A minibinder against endonuclease III from Thermofilum adornatum

Target sequence: MQKIAEAIKPAGLYAQKSQAIKSLALFLMENYGCQIELLLKQGPEKVKEELGKIRGIGSKTIDVLLANYGYPVLPIDTHVKRTSIRIGLAPPGSYEKMQAHLHKVFSPEKRLEAHLYLIKLGRTFCLPRNPKCNVCPVSALCCYYKNKPQK

Starting binder, 86 residues: GKEEIYKREIKKFKEAYKKNGGKLTKEIFLELLDELIKDYEEEVKKNPKNAEEIRNVYIELALMLAYLYALKQEGKDIEKPFELFL

This is the structural model for those sequences.
């Protein structure tokens, strides 16, 4: 448990449900000797296949792990989802469909930084409620802002 | 295409940043955004069939600029991110 928690802490997985952490721990103990790096080295498809079987481990969690290991994926959390839809970078849809759209927009080497840009935008300006569009740096290019009623 | 737009706009930003003595004040930031939007509009007029792709490129550039501005306001170094899109 402790080694697995330390391995996932840089990827932002540490604050997840304890049941998901226990399931990950059991999986790694049974298959990789608690060495998650052995799984990570096998590539993103294998990582998604193996970790996707674990109850409570979702696509965003896996992608955060992959991105921090160095694979060119753009994780979609609630901020990325909201900002992407509002700006018009991706239509609403499944995690995988939205990610495919964002991967067309952001080249592989920019995907982790784009994730960080969109999170910071969502936390600072593009708030869930009462977004600060008048002071948002990207409002001039934003579909949501351009389509806002001027009443 | 897309690569040419990125190279041209980043070059403009680098030149403006150097000309302003390595400063990225609110006024400089807003001027750079205005120029970016102006360039976006010209690119869409030149190639309206690719308007969505062009818009996505300019959104990425605007996000990069906004992120660099936020880093600078936090007192952080932007020279390394500035060299390679961030």
């Amino acid at each position: 448990m402790q080694k697995i928690a330390e391995a996932i802490k840089p990827a932002g997985l540490y604050a997840q449900k304890s049941q998901a952490i226990k399931s990950l721990a059991l999986f790694l103990m049974e298959n990789y000797g608690c060495q998650i790096e052995l799984l990570l080295k096998q590539g993103p498809e294998k990582v998604k296949e193996e970790l996707g079987k674990i109850r409570g481990i979702g696509s965003k969690t896996i992608d955060v792990l992959l991105a921090n290991y160095g694979y060119p994926v753009l994780p979609i959390d609630t901020h990325v989802k909201r900002t992407s839809i509002r700006i018009g970078l991706a239509p609403p849809g499944s995690y995988e469909k939205m990610q495919a759209h964002l991967h067309k927009v952001f080249s592989p080497e920019k995907r982790l930084e784009a994730h960080l840009y969109l999170i910071k935008l969502g936390r600072t300006f593009c708030l869930p409620r009462n977004p600060k569009c008048n002071v948002c740096p990207v409002s001039a290019l934003c579909c949501y802002y351009k389509n806002k009623p001027q009443k | 295409g897309k690569e040419e737009i990125y190279k041209r706009e980043i070059k403009k930003f680098k030149e403006a940043y150097k000309k302003n003595g390595g400063k990225l004040t609110k006024e400089i930031f807003l001027e750079l955004l205005d120029e970016l939007i102006k360039d976006y509009e010209e690119e869409v007029k030149k190639n309206p069939k690719n308007a969505e792709e062009i818009r996505n490129v300019y959104i990425e550039l605007a996000l990069m600029l906004a992120y660099l501005y936020a880093l600078k306001q936090e007192g952080k170094d932007i020279e390394k991110p500035f060299e390679l899109f961030l």

The site considered here combined two kinds of surface on the target. A helical stretch placed the charged K110, E113 and K120 beside Y117, L118, L121 and F125. Nearby lay a largely nonpolar region, including I87, G88, L89, V105 and F106 and a loop bearing P137, V138, A140 and L141.

All structures and binding effects described here were computed, and none was measured. Each round applied mutations to the current lead and compared the variant with it. The first lead was the starting binder, which had no reliably modelled position on the target.

Round 1. Y6F was predicted to be damaging. It removed the hydroxyl from an aromatic ring in the binder's first helix. Neither version could be placed on the target with confidence, so the loss could not be traced to a contact.

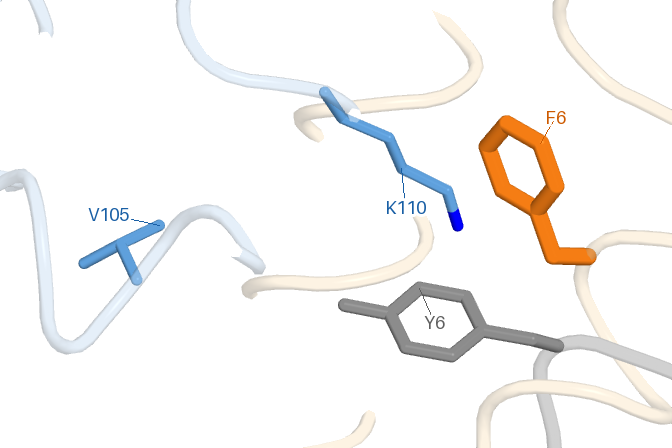
Y6F near target V105 and K110, with the old side chain gray, the new one orange and target residues blue. Throughout, dashed lines are the polar contacts of just the one model drawn; the description keeps to bonds found in a majority of the models.

Round 2. F29H+R55Q gave a predicted loss. The pair made a ring in the binder's second helix more polar and removed a positive charge from its third. The binding mode remained uncertain, and the two effects could not be separated.

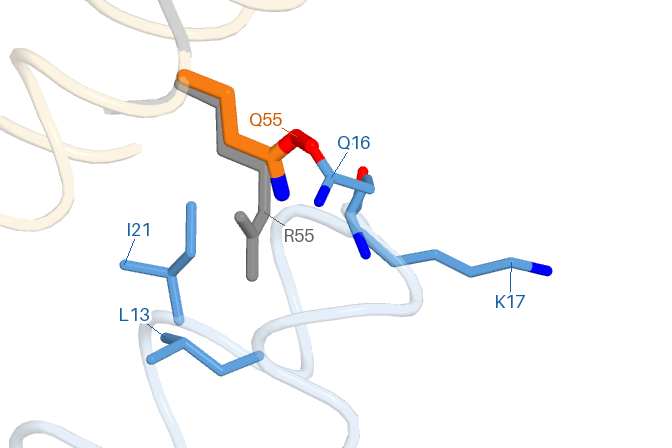
R55Q with target L13, Q16, K17 and I21, the old binder overlaid on the new pose.

Round 3. E60Q+A66V was expected to reduce affinity. Both mutations lay in the binder's third helix, one neutralizing an acid and the other adding a small branched side chain. No dependable complex emerged to explain the result.

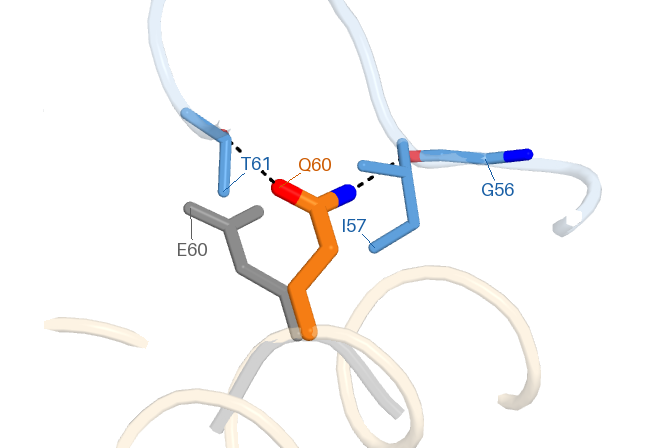
E60Q with target G56, I57 and T61, the old binder overlaid on the new pose.

Round 4. I10A brought a predicted loss. Trimming a bulky nonpolar residue from the first helix may have loosened the binder's own packing, but without a trustworthy pose this was conjecture.

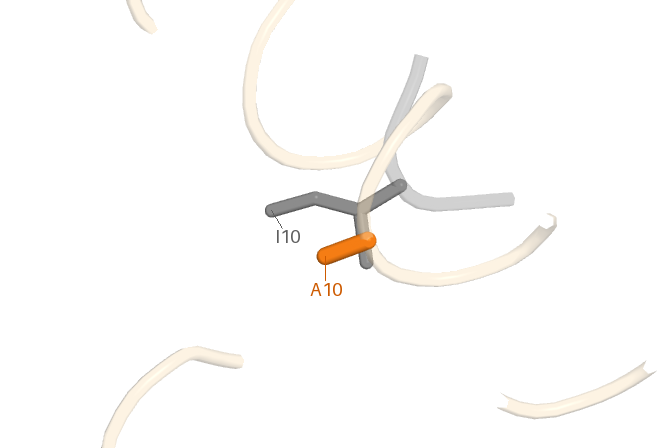
I10A, with no target residue near enough to be drawn.

Round 5. Y6F+L86M was predicted to be damaging. The flexible methionine at the binder's C-terminus did not rescue Y6F, and the interface was still undefined. The starting binder remained the current lead.

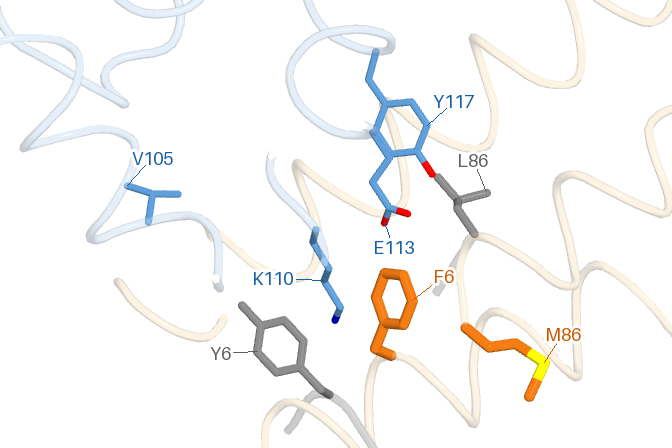
Y6F+L86M with target V105, K110, E113 and Y117.

Round 6. A66R was predicted to be advantageous and was carried forward. The binder now took a defined position, with R66 in its third helix lying against target F125 and P137. Arginine can lay its long stem and flat head along ring surfaces, and it probably reached a patch that alanine, or the valine of round 3, could cover only poorly.

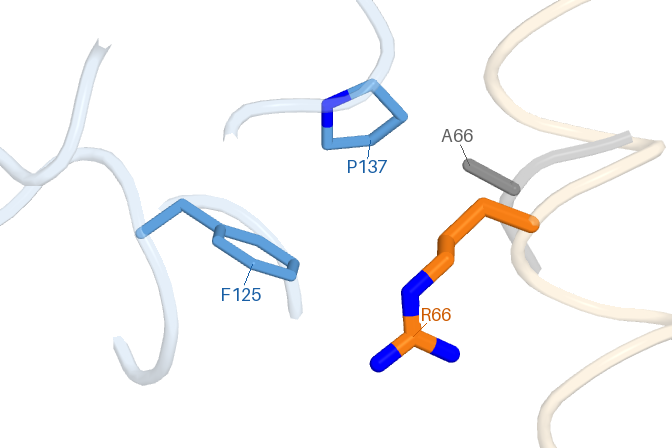
A66R with target F125 and P137.

Round 7. M64R+E83Y was expected to enhance affinity, and the variant became the current lead. Binder M64 had rested on target Y117. R64 kept that contact and also met target K110, despite their shared positive charge. Binder position 83, in the terminal loop, made no lasting target contact as either residue. The contacts offered no clear explanation, and neither mutation could be credited alone.

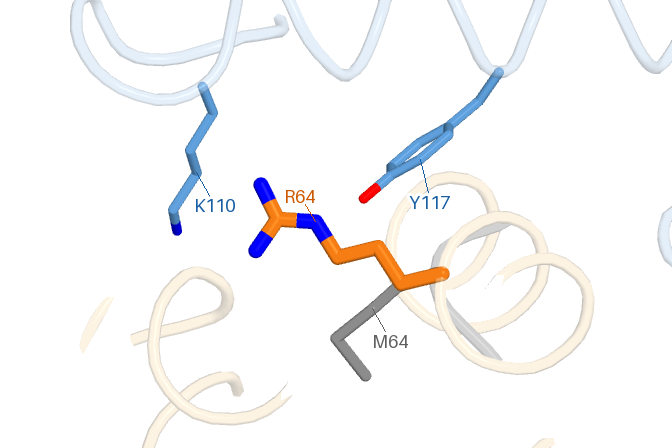
M64R with target K110 and Y117.

Round 8. R55A+I59Q+R64E produced a large predicted loss, and the binder no longer docked reliably. In the current lead, R55 had hydrogen-bonded to the backbone of target I87, G88 and L141, while I59 sat against target I87, L89 and L141. Alanine could not supply those bonds, glutamine put a polar group on a nonpolar patch, and the charge at binder position 64 was reversed. Any of these might have contributed.

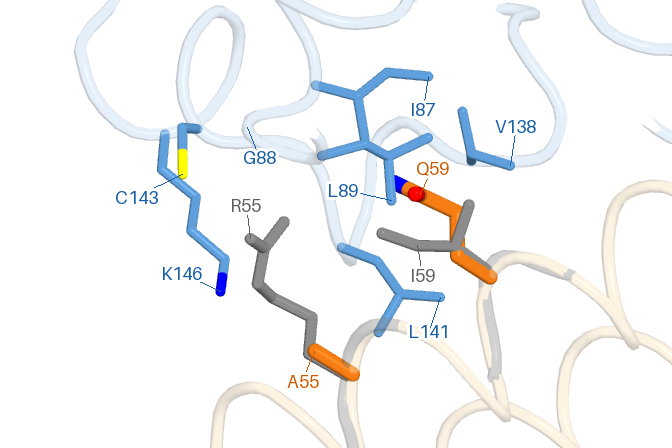
R55A+I59Q overlaid on the earlier pose, with target I87, G88, L89, V138 and L141.

Round 9. I59V was predicted to be tolerated, with essentially no change, and was not adopted. Valine touched target I87, L89 and L141 just as isoleucine had. Elsewhere, binder Y58 reached target L141, and binder R64 was no longer close to the charge of target K110. The patch appeared to accept a smaller branched side chain provided it stayed nonpolar.

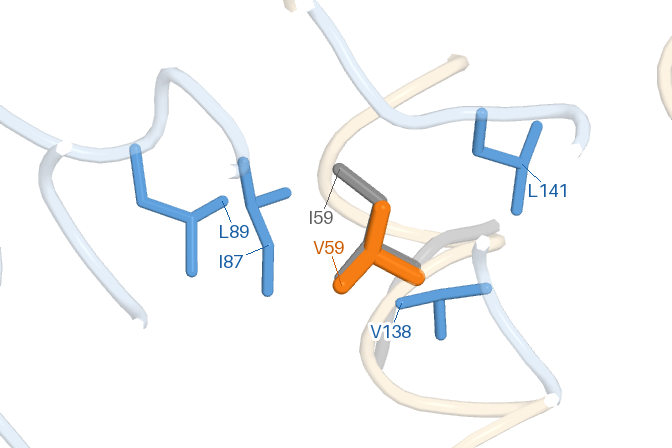
I59V with target I87, L89, V138 and L141.

Round 10. N56Q yielded a predicted gain and was kept. Both amides, in the binder's third helix, lay against target V105, so the visible differences were elsewhere. Binder E3 formed a salt bridge with target K110, Y58 reached target L141, and R64 lost its like-charge approach to K110. The longer side chain may have adjusted how the binder sat. Because the last two changes had also appeared in round 9 without benefit, the salt bridge was the likelier contributor.

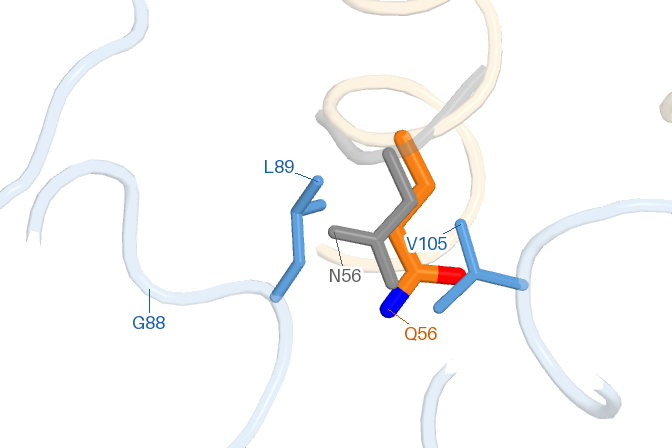
N56Q with target G88, L89 and V105.

Round 11. R55Q+R66T was expected to reduce affinity sharply. No reliable pose survived. Binder R55 had bonded to the backbone of target I87 and L141, and R66 had covered target F125 and P137. Both replacements were shorter and uncharged, and probably lacked the reach for these roles, although their separate costs were unknown.

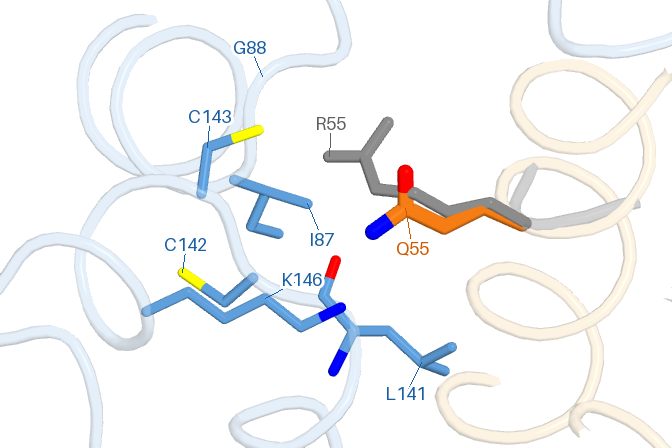
R55Q overlaid on the earlier pose, with target I87, G88 and L141.

Round 12. E60Y was predicted to be advantageous and entered the current lead. Binder E60 had touched only target F106. The tyrosine kept that contact, extended to target K110 and Y117, and hydrogen-bonded to target E113. Its ring plausibly suited the aromatic neighbors and the lysine stem, while its hydroxyl could partner an acid that glutamate would tend to repel. The gain came even though binder R64 lost a salt bridge with E113 and Y58 left target L141.

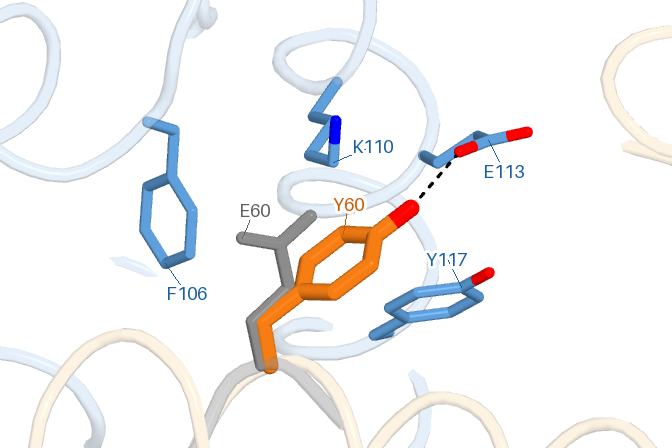
E60Y with target F106, K110, E113 and Y117.

Round 13. R55M+Y67V was predicted to be severely damaging, and the placement of the binder became uncertain. Methionine had length but no side-chain donor to replace the bonds from R55 to the backbone of target I87, G88 and L141. Valine was probably too short to lie across target Y117 and K120 as binder Y67 had. Either change, or both, could have been responsible.

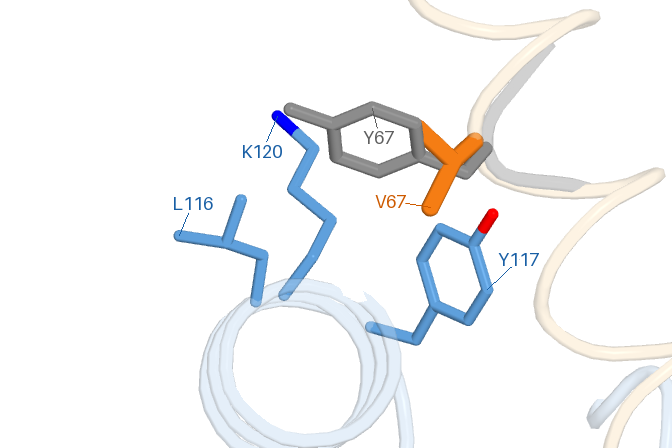
Y67V overlaid on the earlier pose, with target L116, Y117 and K120.

Round 14. Y40E+R64I led to a large predicted loss, with no dependable binding mode. Y40, in the binder's second helix, had leaned on target L141, and R64 on target Y117. A carboxylate is a poor partner for leucine, and a side chain branched close to the backbone may have fitted the tyrosine less well. Neither explanation was tested separately.

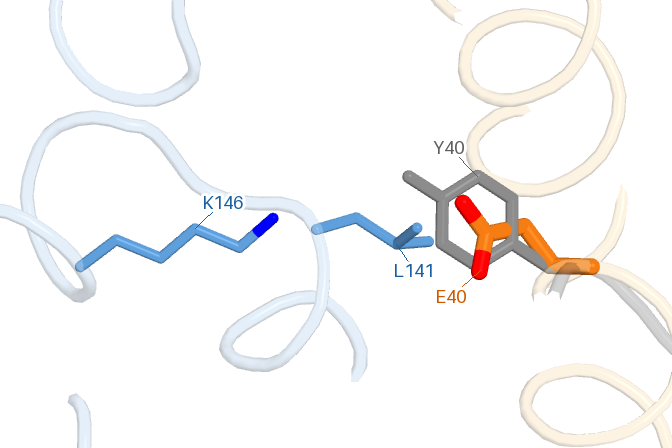
Y40E overlaid on the earlier pose, with target L141 and K146.

Round 15. K2E+A62Y was expected to reduce affinity greatly. Binder K2 had only grazed target K104 and V105, and A62 had just brushed target P137 and V138, yet the variant could not be confidently positioned. A rigid tyrosine ring may have crowded the target loop, although the charge reversal near the binder's N-terminus could not be excluded.

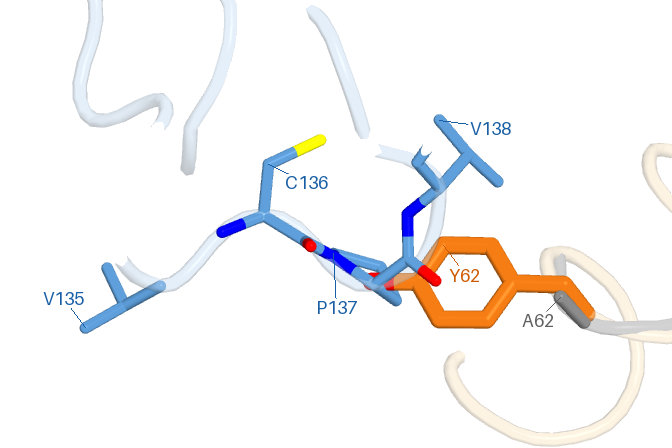
A62Y overlaid on the earlier pose, with target V135, C136, P137 and V138.

Round 16. Y60D+R66A+Y67F caused a large predicted loss. The binder still docked, but in a shifted position. D60 retained only target F106, giving up K110, Y117 and the hydrogen bond to E113, while A66 touched target P137 but not F125. F67 kept target Y117 and K120 and added L116. Binder E3 and Y6 lost their contacts with target K110, and R64 moved back beside that like charge. Rounds 6 and 12 suggested that positions 60 and 66 bore most of the cost.

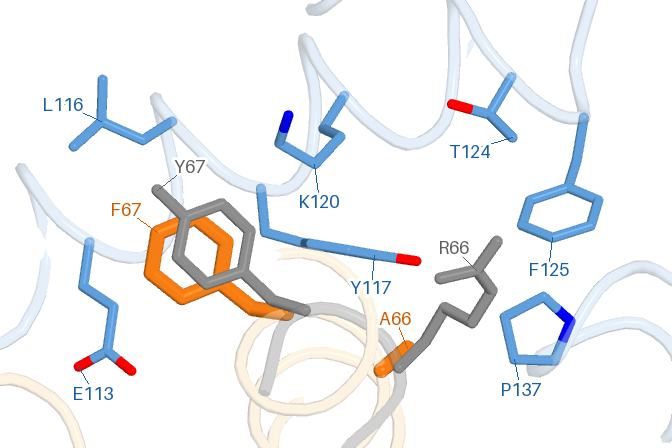
R66A+Y67F with target L116, Y117, K120, F125 and P137.

Round 17. Y40F+Y67L was predicted to be tolerated but brought no real change, so the current lead stood. Binder F40 still met target L141, and L67 still met target Y117 and K120. Neither hydroxyl seemed necessary, and position 67 apparently needed nonpolar reach more than an aromatic ring.

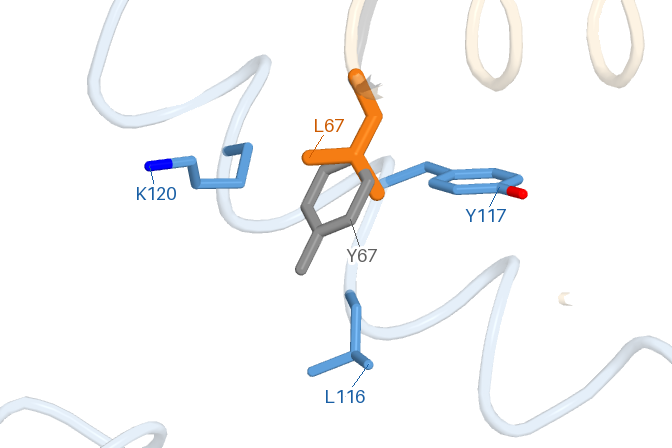
Y67L with target L116, Y117 and K120.

Round 18. A62Q+Y67F+F82Q was expected to enhance affinity, and all three mutations were retained. Where alanine had made only glancing contact, binder Q62 hydrogen-bonded to the backbone of target P137 and lay against V138. F67 kept target Y117 but lost K120. In the binder's terminal loop, Q82 gave up the contacts F82 had made with target E113 and Y117, and binder I37 left target L141. A slender, flexible amide may have fitted where the tyrosine of round 15 did not. Its new bond was a plausible source of the gain, but the mutation was never isolated.

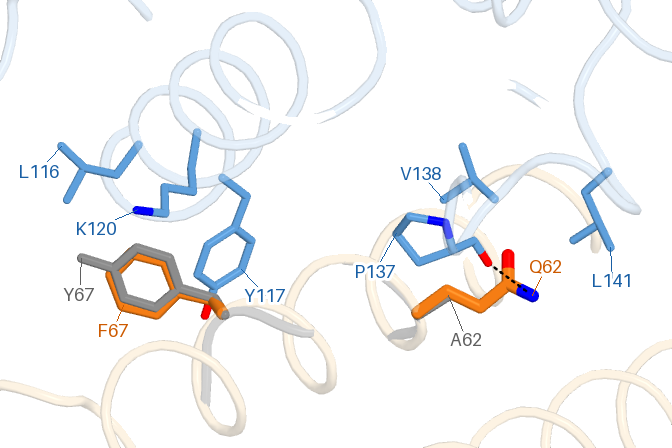
A62Q+Y67F with target L116, Y117, K120, P137, V138 and L141.

Round 19. R64M+A70W left predicted affinity about the same and was not carried forward. Binder M64 stayed on target Y117. W70 spread over target K120, T124 and F125, whereas alanine had scarcely reached K120. Binder Y60 added target A114 and F67 regained K120, but Y60 lost its hydrogen bond to target E113. That loss may have offset the broader packing.

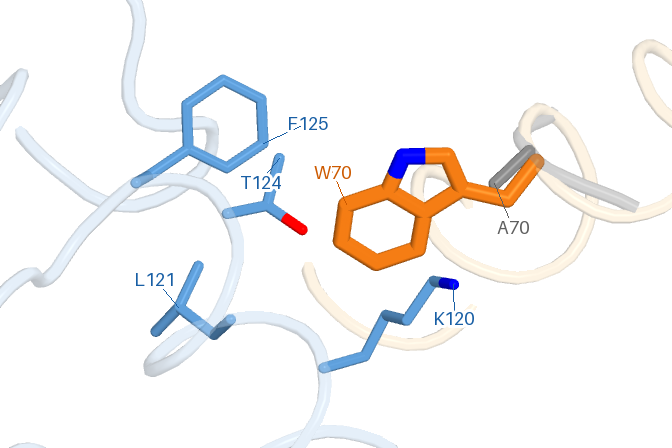
A70W with target K120, L121, T124 and F125.

The best design was the lead from round 18, carrying N56Q+E60Y+A62Q+M64R+A66R+Y67F+F82Q+E83Y. It showed a large predicted gain over the starting binder and had a confidently modelled interface.

Final sequence: GKEEIYKREIKKFKEAYKKNGGKLTKEIFLELLDELIKDYEEEVKKNPKNAEEIRQVYIYLQLRLRFLYALKQEGKDIEKPQYLFL

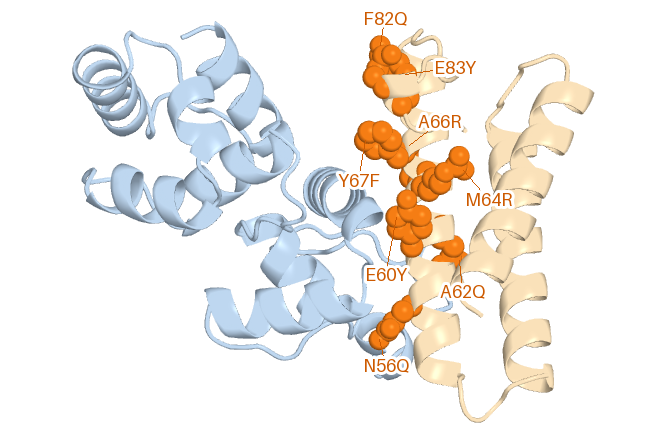
The final complex, with the target pale blue, the binder pale orange and side chains that differ from the start as orange spheres.

The predictions favored an interface carried by the binder's third helix, with nonpolar packing interspersed with long hydrogen-bond donors. Arginine at binder position 55 engaged the backbone of target I87, G88 and L141, although it was only ever replaced alongside other mutations. Isoleucine or valine at 59 suited the adjacent nonpolar patch, and L63, never varied, lay against target Y117, L118, L121 and V138.

The clearest preferences, each from a single mutation, were for glutamine at binder position 56 beside target V105, tyrosine at 60 among target F106, K110, E113 and Y117, and arginine at 66 against target F125 and P137. Glutamine at 62, bonded to the target P137 backbone, had less direct support. Beside target Y117, the models accepted arginine or methionine at 64 and tyrosine, phenylalanine or leucine at 67. At the margins, they accommodated an aromatic residue at binder position 40 on target L141 and paired binder E3 with target K110.

The predictions argued against replacing binder R55, shortening Y60 or R66, putting polar or charged groups at 59 or 40, and placing a bulky ring at 62, though these warnings came from combined mutations. Covering more of the target did not by itself bring a predicted gain.